# Nanobody substitutions at the surface of a calponin-homology domain

The target is a calponin-homology (CH) domain-containing protein from Arthropoda.

Target sequence: MAHYGIQAAVTAKTLSKRSPQVEKAVVDWVYETIGEPVPEGSFEDVLRDGVALCKLINKLKPGAVDKIATGGSGYVLMENINKFIKAAQDYGVAHDQLFRTVDLYEKKNIPEVTGGIIAVARIVSGKADYTGPQLDKWVFANN

Starting nanobody, numbered sequentially rather than by an antibody scheme: EVQLVESGGGVVQPGGSLRLSCVASRIISSSRTMAWYRQTPGNQRDWLATIFRSGSLLYADSVKGRFTVSRDNAKNTVYLQMNSLRPEDTALYYCRDSYGNYWGQGTLVTVSS

The predicted pose of the binder on its target:
Amino acid sequence: MAHYGIQAAVTAKTLSKRSPQVEKAVVDWVYETIGEPVPEGSFEDVLRDGVALCKLINKLKPGAVDKIATGGSGYVLMENINKFIKAAQDYGVAHDQLFRTVDLYEKKNIPEVTGGIIAVARIVSGKADYTGPQLDKWVFANN
Amino acid sequence: EVQLVESGGGVVQPGGSLRLSCVASRIISSSRTMAWYRQTPGNQRDWLATIFRSGSLLYADSVKGRFTVSRDNAKNTVYLQMNSLRPEDTALYYCRDSYGNYWGQGTLVTVSS
């Protein structure tokens, strides 16, 4: 007989507070997938300019974002994040699983950002022809 | 609370080889992303190589073909095999664990005749 206790499950959509373990798993997956060393900094710091996220979605679907701005003003960096969000939706992430640009750029809701990226990883995990890195299964099993 | 201990540094002639070790203690995940860096006096740390959770490898252009990263998960150890060493490889070598943003204390490599 299997017994299931209440787990402090981390979900893609409903993260009520931040989990360092989930955030590290997500960042490692993003950077492994794009083939770049993980920068120093917090979860939000290493993703804030939207560049890694745009590179991520382009790795999963080539051409999903046609131009990624490197450097520049906050408006330019927020545009990268907007492009990622749109491309993730086009990739199949449900609207209610996505985050708003300000959730990342202004750090208004980092758990929503984490959840949106996990939603991308979940779609990838269901693709039979995908041969790249997978997000750790425990992240999905608790969501 | 993770401690990283580098070892295996020393003095070697140009063209020689060394193998560095990085042993992680406590709260070890065999699936961790680990990286090697080096630093000369007055400079920022230079990234050299990364081994990802999956075992995928990245190398900086300056060491590609000469340095090799490997991991022994049973020993919680990451290795840096350095071949064809040059005087410009003289530096303090560090390993890094992105989980908790931990660094080791470093091991000195000196390449001189």

All structures and effects on binding described here are computed predictions, not laboratory measurements.

## The CDR2 and CDR3 loops

The first candidate carries S54→R/N101→D. In the starting binder, S54 in CDR2 hydrogen-bonds to target E32, while N101 in CDR3 only grazes target E40. The pair ranks lower than the start, which remains the running best. R54 forms a salt bridge with target D136 but gives up the bond to E32, and D101 brings a negative charge close to E40. Either cost could outweigh the new salt bridge.

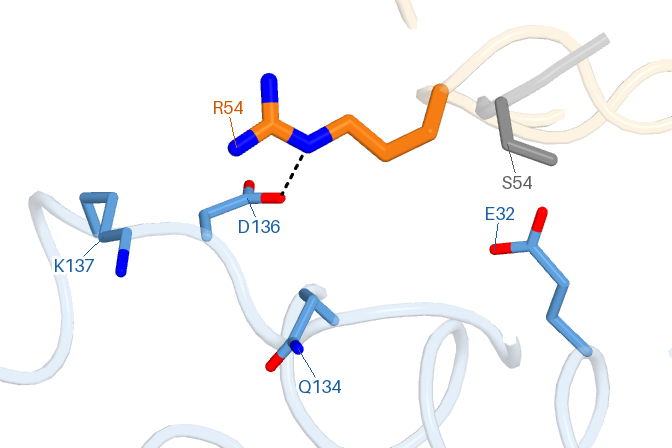
S54→R near target E32, Q134, D136 and K137, with the old side chain in gray, the new one in orange and target residues in blue. These views use one predicted model apiece and draw its polar contacts as dashes; the discussion ignores those that don't recur across predictions.

F52→N/S56→K alters two CDR2 residues facing a target helix: F52 lies against Y31 and E32, and S56 hydrogen-bonds to E32. This candidate comes out far behind in the prediction, and the binder cannot be reliably placed on the target. Losing the aromatic surface is a plausible cause, although the long lysine may also fit poorly.

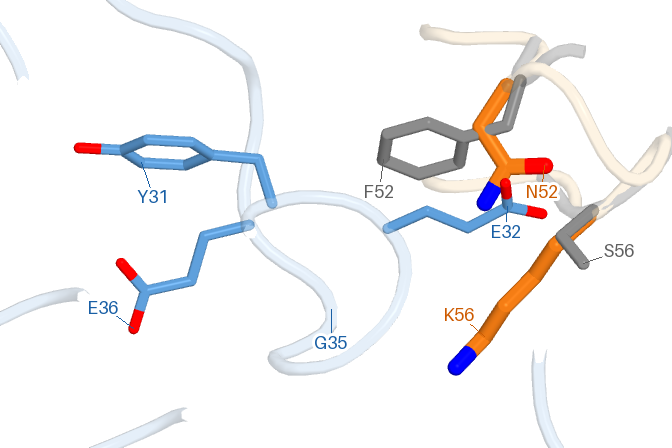
F52→N/S56→K laid onto the earlier pose, beside target Y31, E32, G35 and E36.

In CDR3, R96→Q/Y99→H replaces an arginine that hydrogen-bonds to the backbone of target V38 and P39 and rests against E40, along with a tyrosine that contacts target K24. The modelled interaction gets stronger, and both substitutions enter the running best. Q96 holds no lasting contact, but H99 nestles against target K24, V27 and D28, hydrogen-bonding to D28 and the K24 backbone. Binder R53 also gains a salt bridge to D28, and binder N101 settles against E40. A compact, polar ring probably suits this helix, though the pair alone cannot establish which substitution helps.

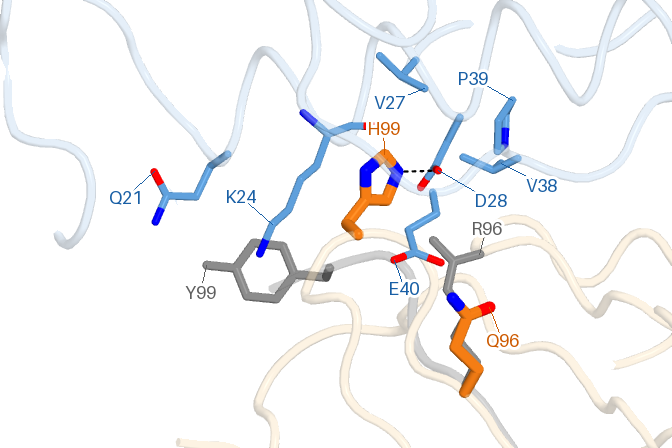
R96→Q/Y99→H with target K24, V27, D28, V38, P39 and E40.

## CDR1 and its CDR2 neighbour

The next candidate is R32→I/R53→K. Binder R32, in CDR1, sits near the similarly charged target K24, while R53 lies against target A25 and D28 and forms salt bridges with D28 and D136. The combination ranks lower and is dropped. I32 makes no persistent contact, and K53 keeps only the bridge to D136. The bond from binder H99 to D28 also disappears, as does the contact of binder N101 with target E40. Lysine may be unable to span two carboxylates as arginine's broad guanidinium group does, but the isoleucine could contribute too.

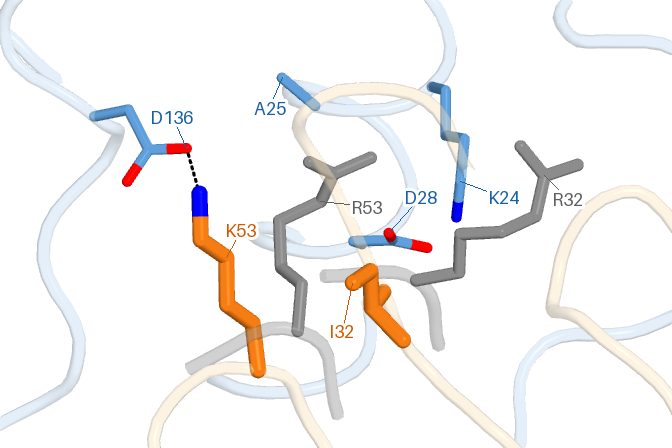
R32→I/R53→K with target K24, A25, D28 and D136.

S29→L changes a CDR1 serine that has no regular contact with the target. It comes out ahead in the prediction and joins the running best. The leucine does not engage the target either, so the contacts leave this gain unexplained.

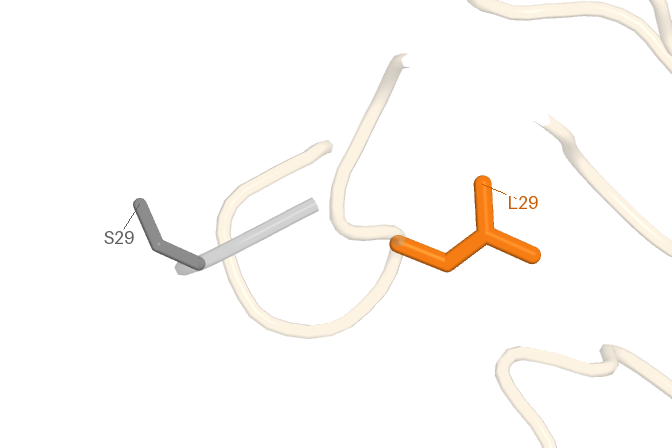
S29→L with the old binder laid onto the new pose and no target residue near enough to draw.

## The CDR2 face

R53→I/S54→N replaces both the arginine that bridges target D28 and D136 and the serine that bonds to target E32. The candidate ranks far below the running best, with no dependable binding geometry. Isoleucine cannot form salt bridges, and asparagine places its polar group differently from serine, so either substitution might unseat the loop.

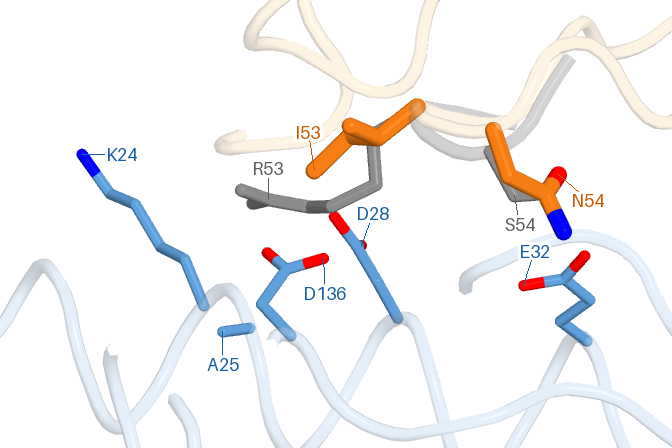
R53→I/S54→N superimposed on the earlier pose, with target K24, A25, D28, E32 and D136.

With F52→K/R53→Y, the order of aromatic and basic residues in CDR2 is reversed. Beforehand, F52 covers target Y31 and E32, and R53 pairs with the two target aspartates. The modelled interaction gets much weaker, and no convincing complex emerges. This suggests that the ring and the charge each need their own position, and that keeping a similar loop composition is not enough.

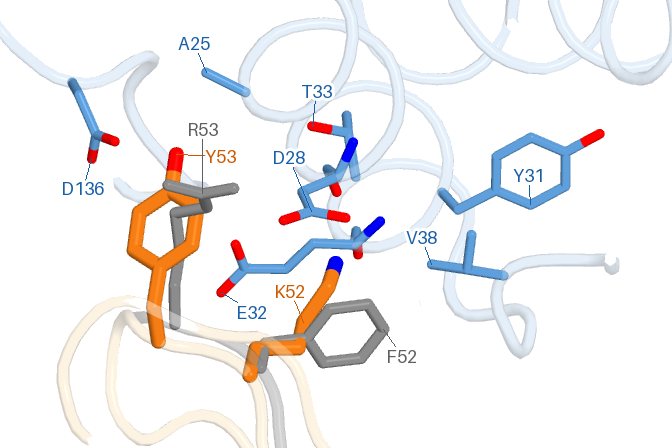
F52→K/R53→Y laid onto the earlier pose, among target residues including D28, Y31, E32 and D136.

L58→V/G100→S involves a CDR2 leucine lying along the target loop at G35, E36 and P37, and a CDR3 glycine without a stable target partner. The pair falls far behind in the prediction, leaving the binder's position uncertain. The shorter, β-branched valine may not reach the target loop, or CDR3 may need the backbone freedom of glycine.

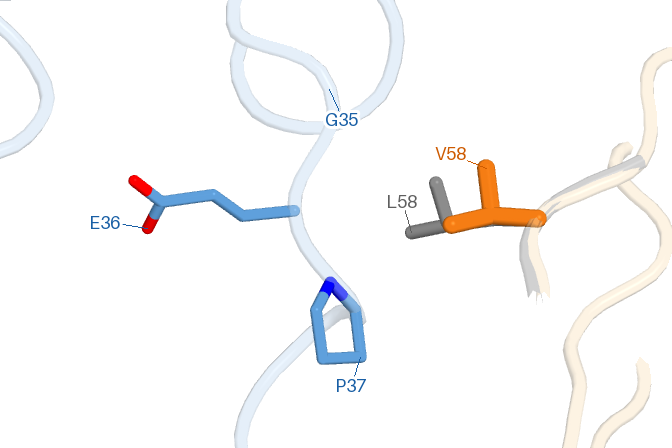
L58→V overlaid on the earlier pose, beside target G35, E36 and P37.

T50→D/R53→Y changes a CDR2 threonine that just brushes target P37, together with the arginine paired with target D28 and D136. It ranks much lower, and the prediction offers no trustworthy arrangement of the two proteins. Removing a positive charge while adding a negative one probably suits this acidic surface poorly, although the two effects cannot be separated.

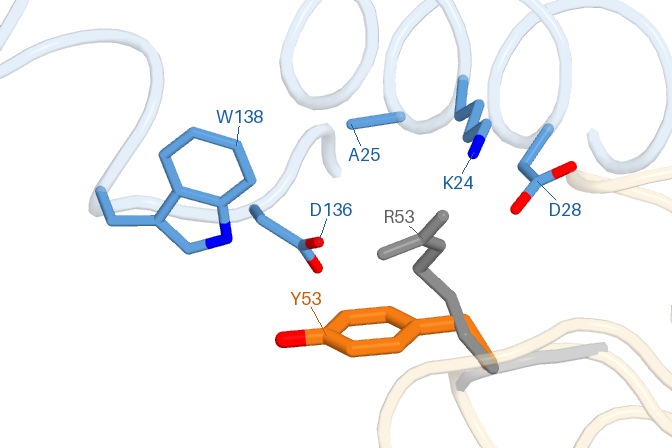
R53→Y laid onto the earlier pose, with target K24, A25, D28, D136 and W138.

In F52→H/S98→Y, the residues replaced are the phenylalanine over target Y31 and E32 and a CDR3 serine in faint contact with target V38. The modelled interaction weakens greatly, so the running best is unchanged. No reliable structure is available to show why. Histidine may be too polar to substitute for the phenyl ring, or tyrosine too bulky for the space beside V38.

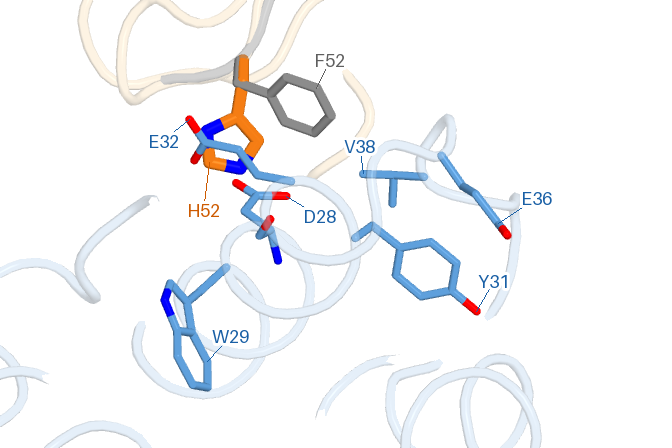
F52→H superimposed on the earlier pose, with target D28, W29, Y31, E32, E36 and V38.

## Around target E40 and E32

Q96→R restores the original CDR3 arginine in place of a glutamine that only skims target E40. The candidate ranks about level with the running best and is not retained. R96 lies against E40 and forms a salt bridge with it, and binder H99 gains packing against target D28, but framework W103 loses a hydrogen bond to E40. These changes may cancel. The tie also suggests that H99 supplied the earlier gain from R96→Q/Y99→H.

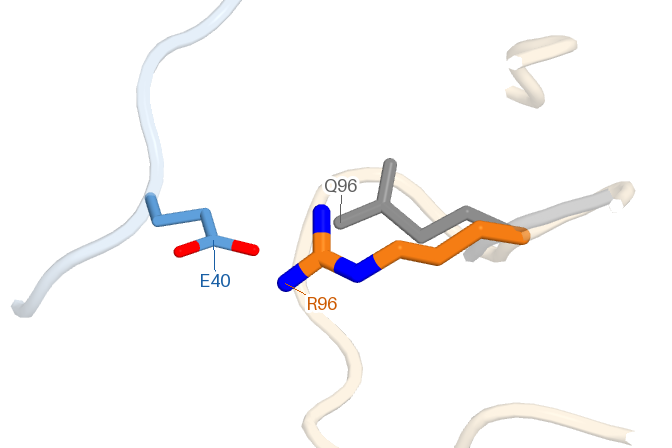
Q96→R beside target E40.

S54→N now appears alone, replacing the CDR2 hydroxyl that bonds to target E32. It comes out far behind in the prediction, with no well-defined bound position. Although asparagine can donate hydrogen bonds, the site seems to depend on the size and geometry of serine. The milder loss in the candidate containing S54→R may reflect arginine's ability to reach an alternative partner, target D136.

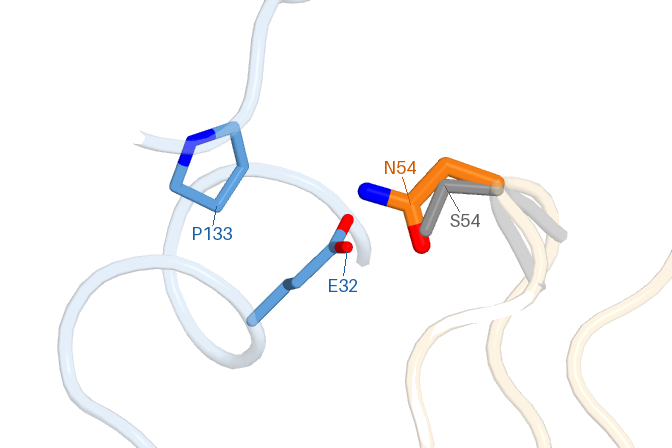
S54→N overlaid on the earlier pose, near target E32 and P133.

F52→W/G100→P enlarges the ring resting on target Y31 and E32 and replaces the CDR3 glycine, which has no consistent contact. This candidate ranks lower and is set aside. W52 spreads across target D28, Y31, E32, E36 and V38, but binder S56 loses its packing against E32, and binder L58 its packing against P37. The larger ring may displace its neighbours, or proline may distort CDR3. Wider contact from one residue therefore need not improve the whole interface.

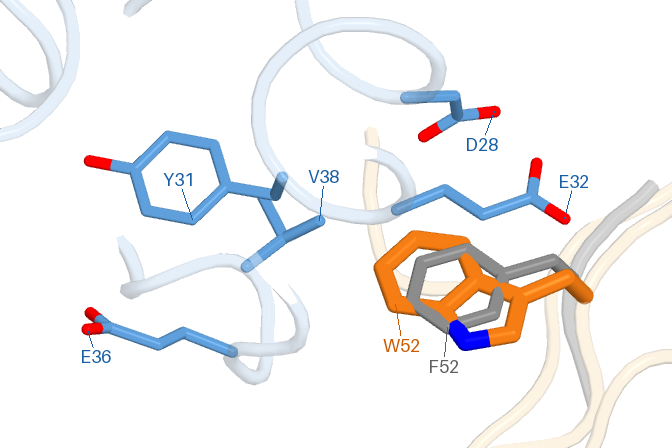
F52→W with target D28, Y31, E32, E36 and V38.

S56→N changes the other CDR2 serine that hydrogen-bonds to target E32, against which it also rests. The modelled interaction is essentially unchanged, and the running best keeps serine. N56 preserves both the bond and the packing. Position 56 apparently has room for an amide where position 54 does not, even though both serve the same glutamate.

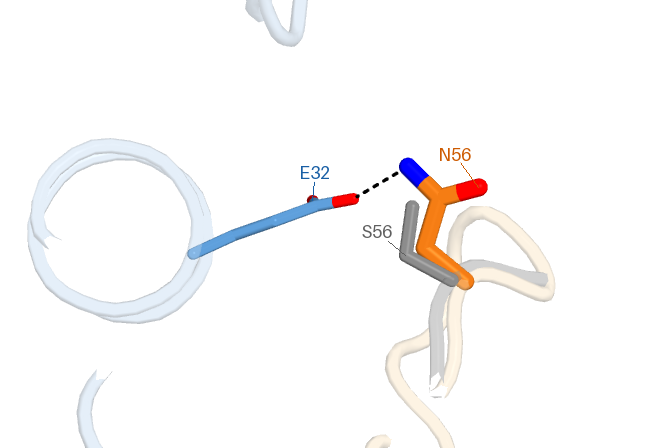
S56→N beside target E32.

R32→T/Q96→R replaces the CDR1 arginine near the positive charge of target K24, and the glutamine at the edge of target E40. The pair comes out ahead in the prediction and becomes the running best. T32 has no sustained target contact, R96 again meets E40 through packing and a salt bridge, and binder H99 gains packing against target D28. Because Q96→R alone makes little difference, the gain points to R32→T, at least alongside R96, probably through relief of repulsion from K24. R32→I removes the same charge, but any benefit there may be masked by the accompanying R53→K.

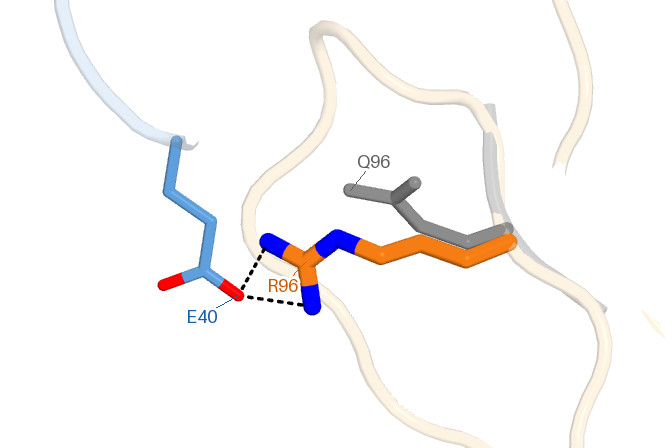
Q96→R and the neighbouring target E40.

## The interface as a whole

The best design overall carries S29→L/R32→T/Y99→H, with position 96 back at its original arginine. It ranks far higher than the starting nanobody, and its interface is predicted with confidence.

Final sequence: EVQLVESGGGVVQPGGSLRLSCVASRIILSSTTMAWYRQTPGNQRDWLATIFRSGSLLYADSVKGRFTVSRDNAKNTVYLQMNSLRPEDTALYYCRDSHGNYWGQGTLVTVSS

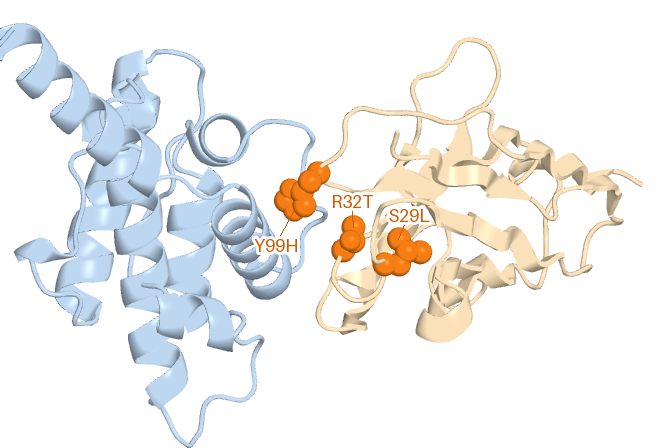
The whole final complex, with the target in pale blue, the binder in pale orange and side chains that differ from the start as orange spheres.

The predictions favor a binder whose CDR2 closely matches this largely acidic site. That means phenylalanine at 52 against target Y31 and E32, arginine at 53 between target D28 and D136, and serine at 54 bonded to E32. Position 56 accepts serine or asparagine as a further partner for that glutamate. Binder L58 and framework W47 supply nonpolar surface around target P37, while T33 in CDR1 hydrogen-bonds to D28, although none of these three is varied on its own.

In CDR3, the predictions favor histidine at 99, lying against target K24, V27 and D28 and bonding to the aspartate. The small binder S98 rests on target V38. Arginine at 96 pairs with target E40, though glutamine ranks similarly in the direct comparison. In CDR1, neutral threonine is preferred to arginine at 32, and leucine to serine at 29, the latter for no reason visible in the contacts.

The clearest substitution to avoid is S54→N. Candidates that replace binder F52, R53 or G100, shorten L58, enlarge S98, put lysine at 56 or add aspartate at 50 or 101 also rank lower, but each of those warnings rests on paired substitutions. Overall, the predictions favor preserving CDR2 and refining the loops on either side of it.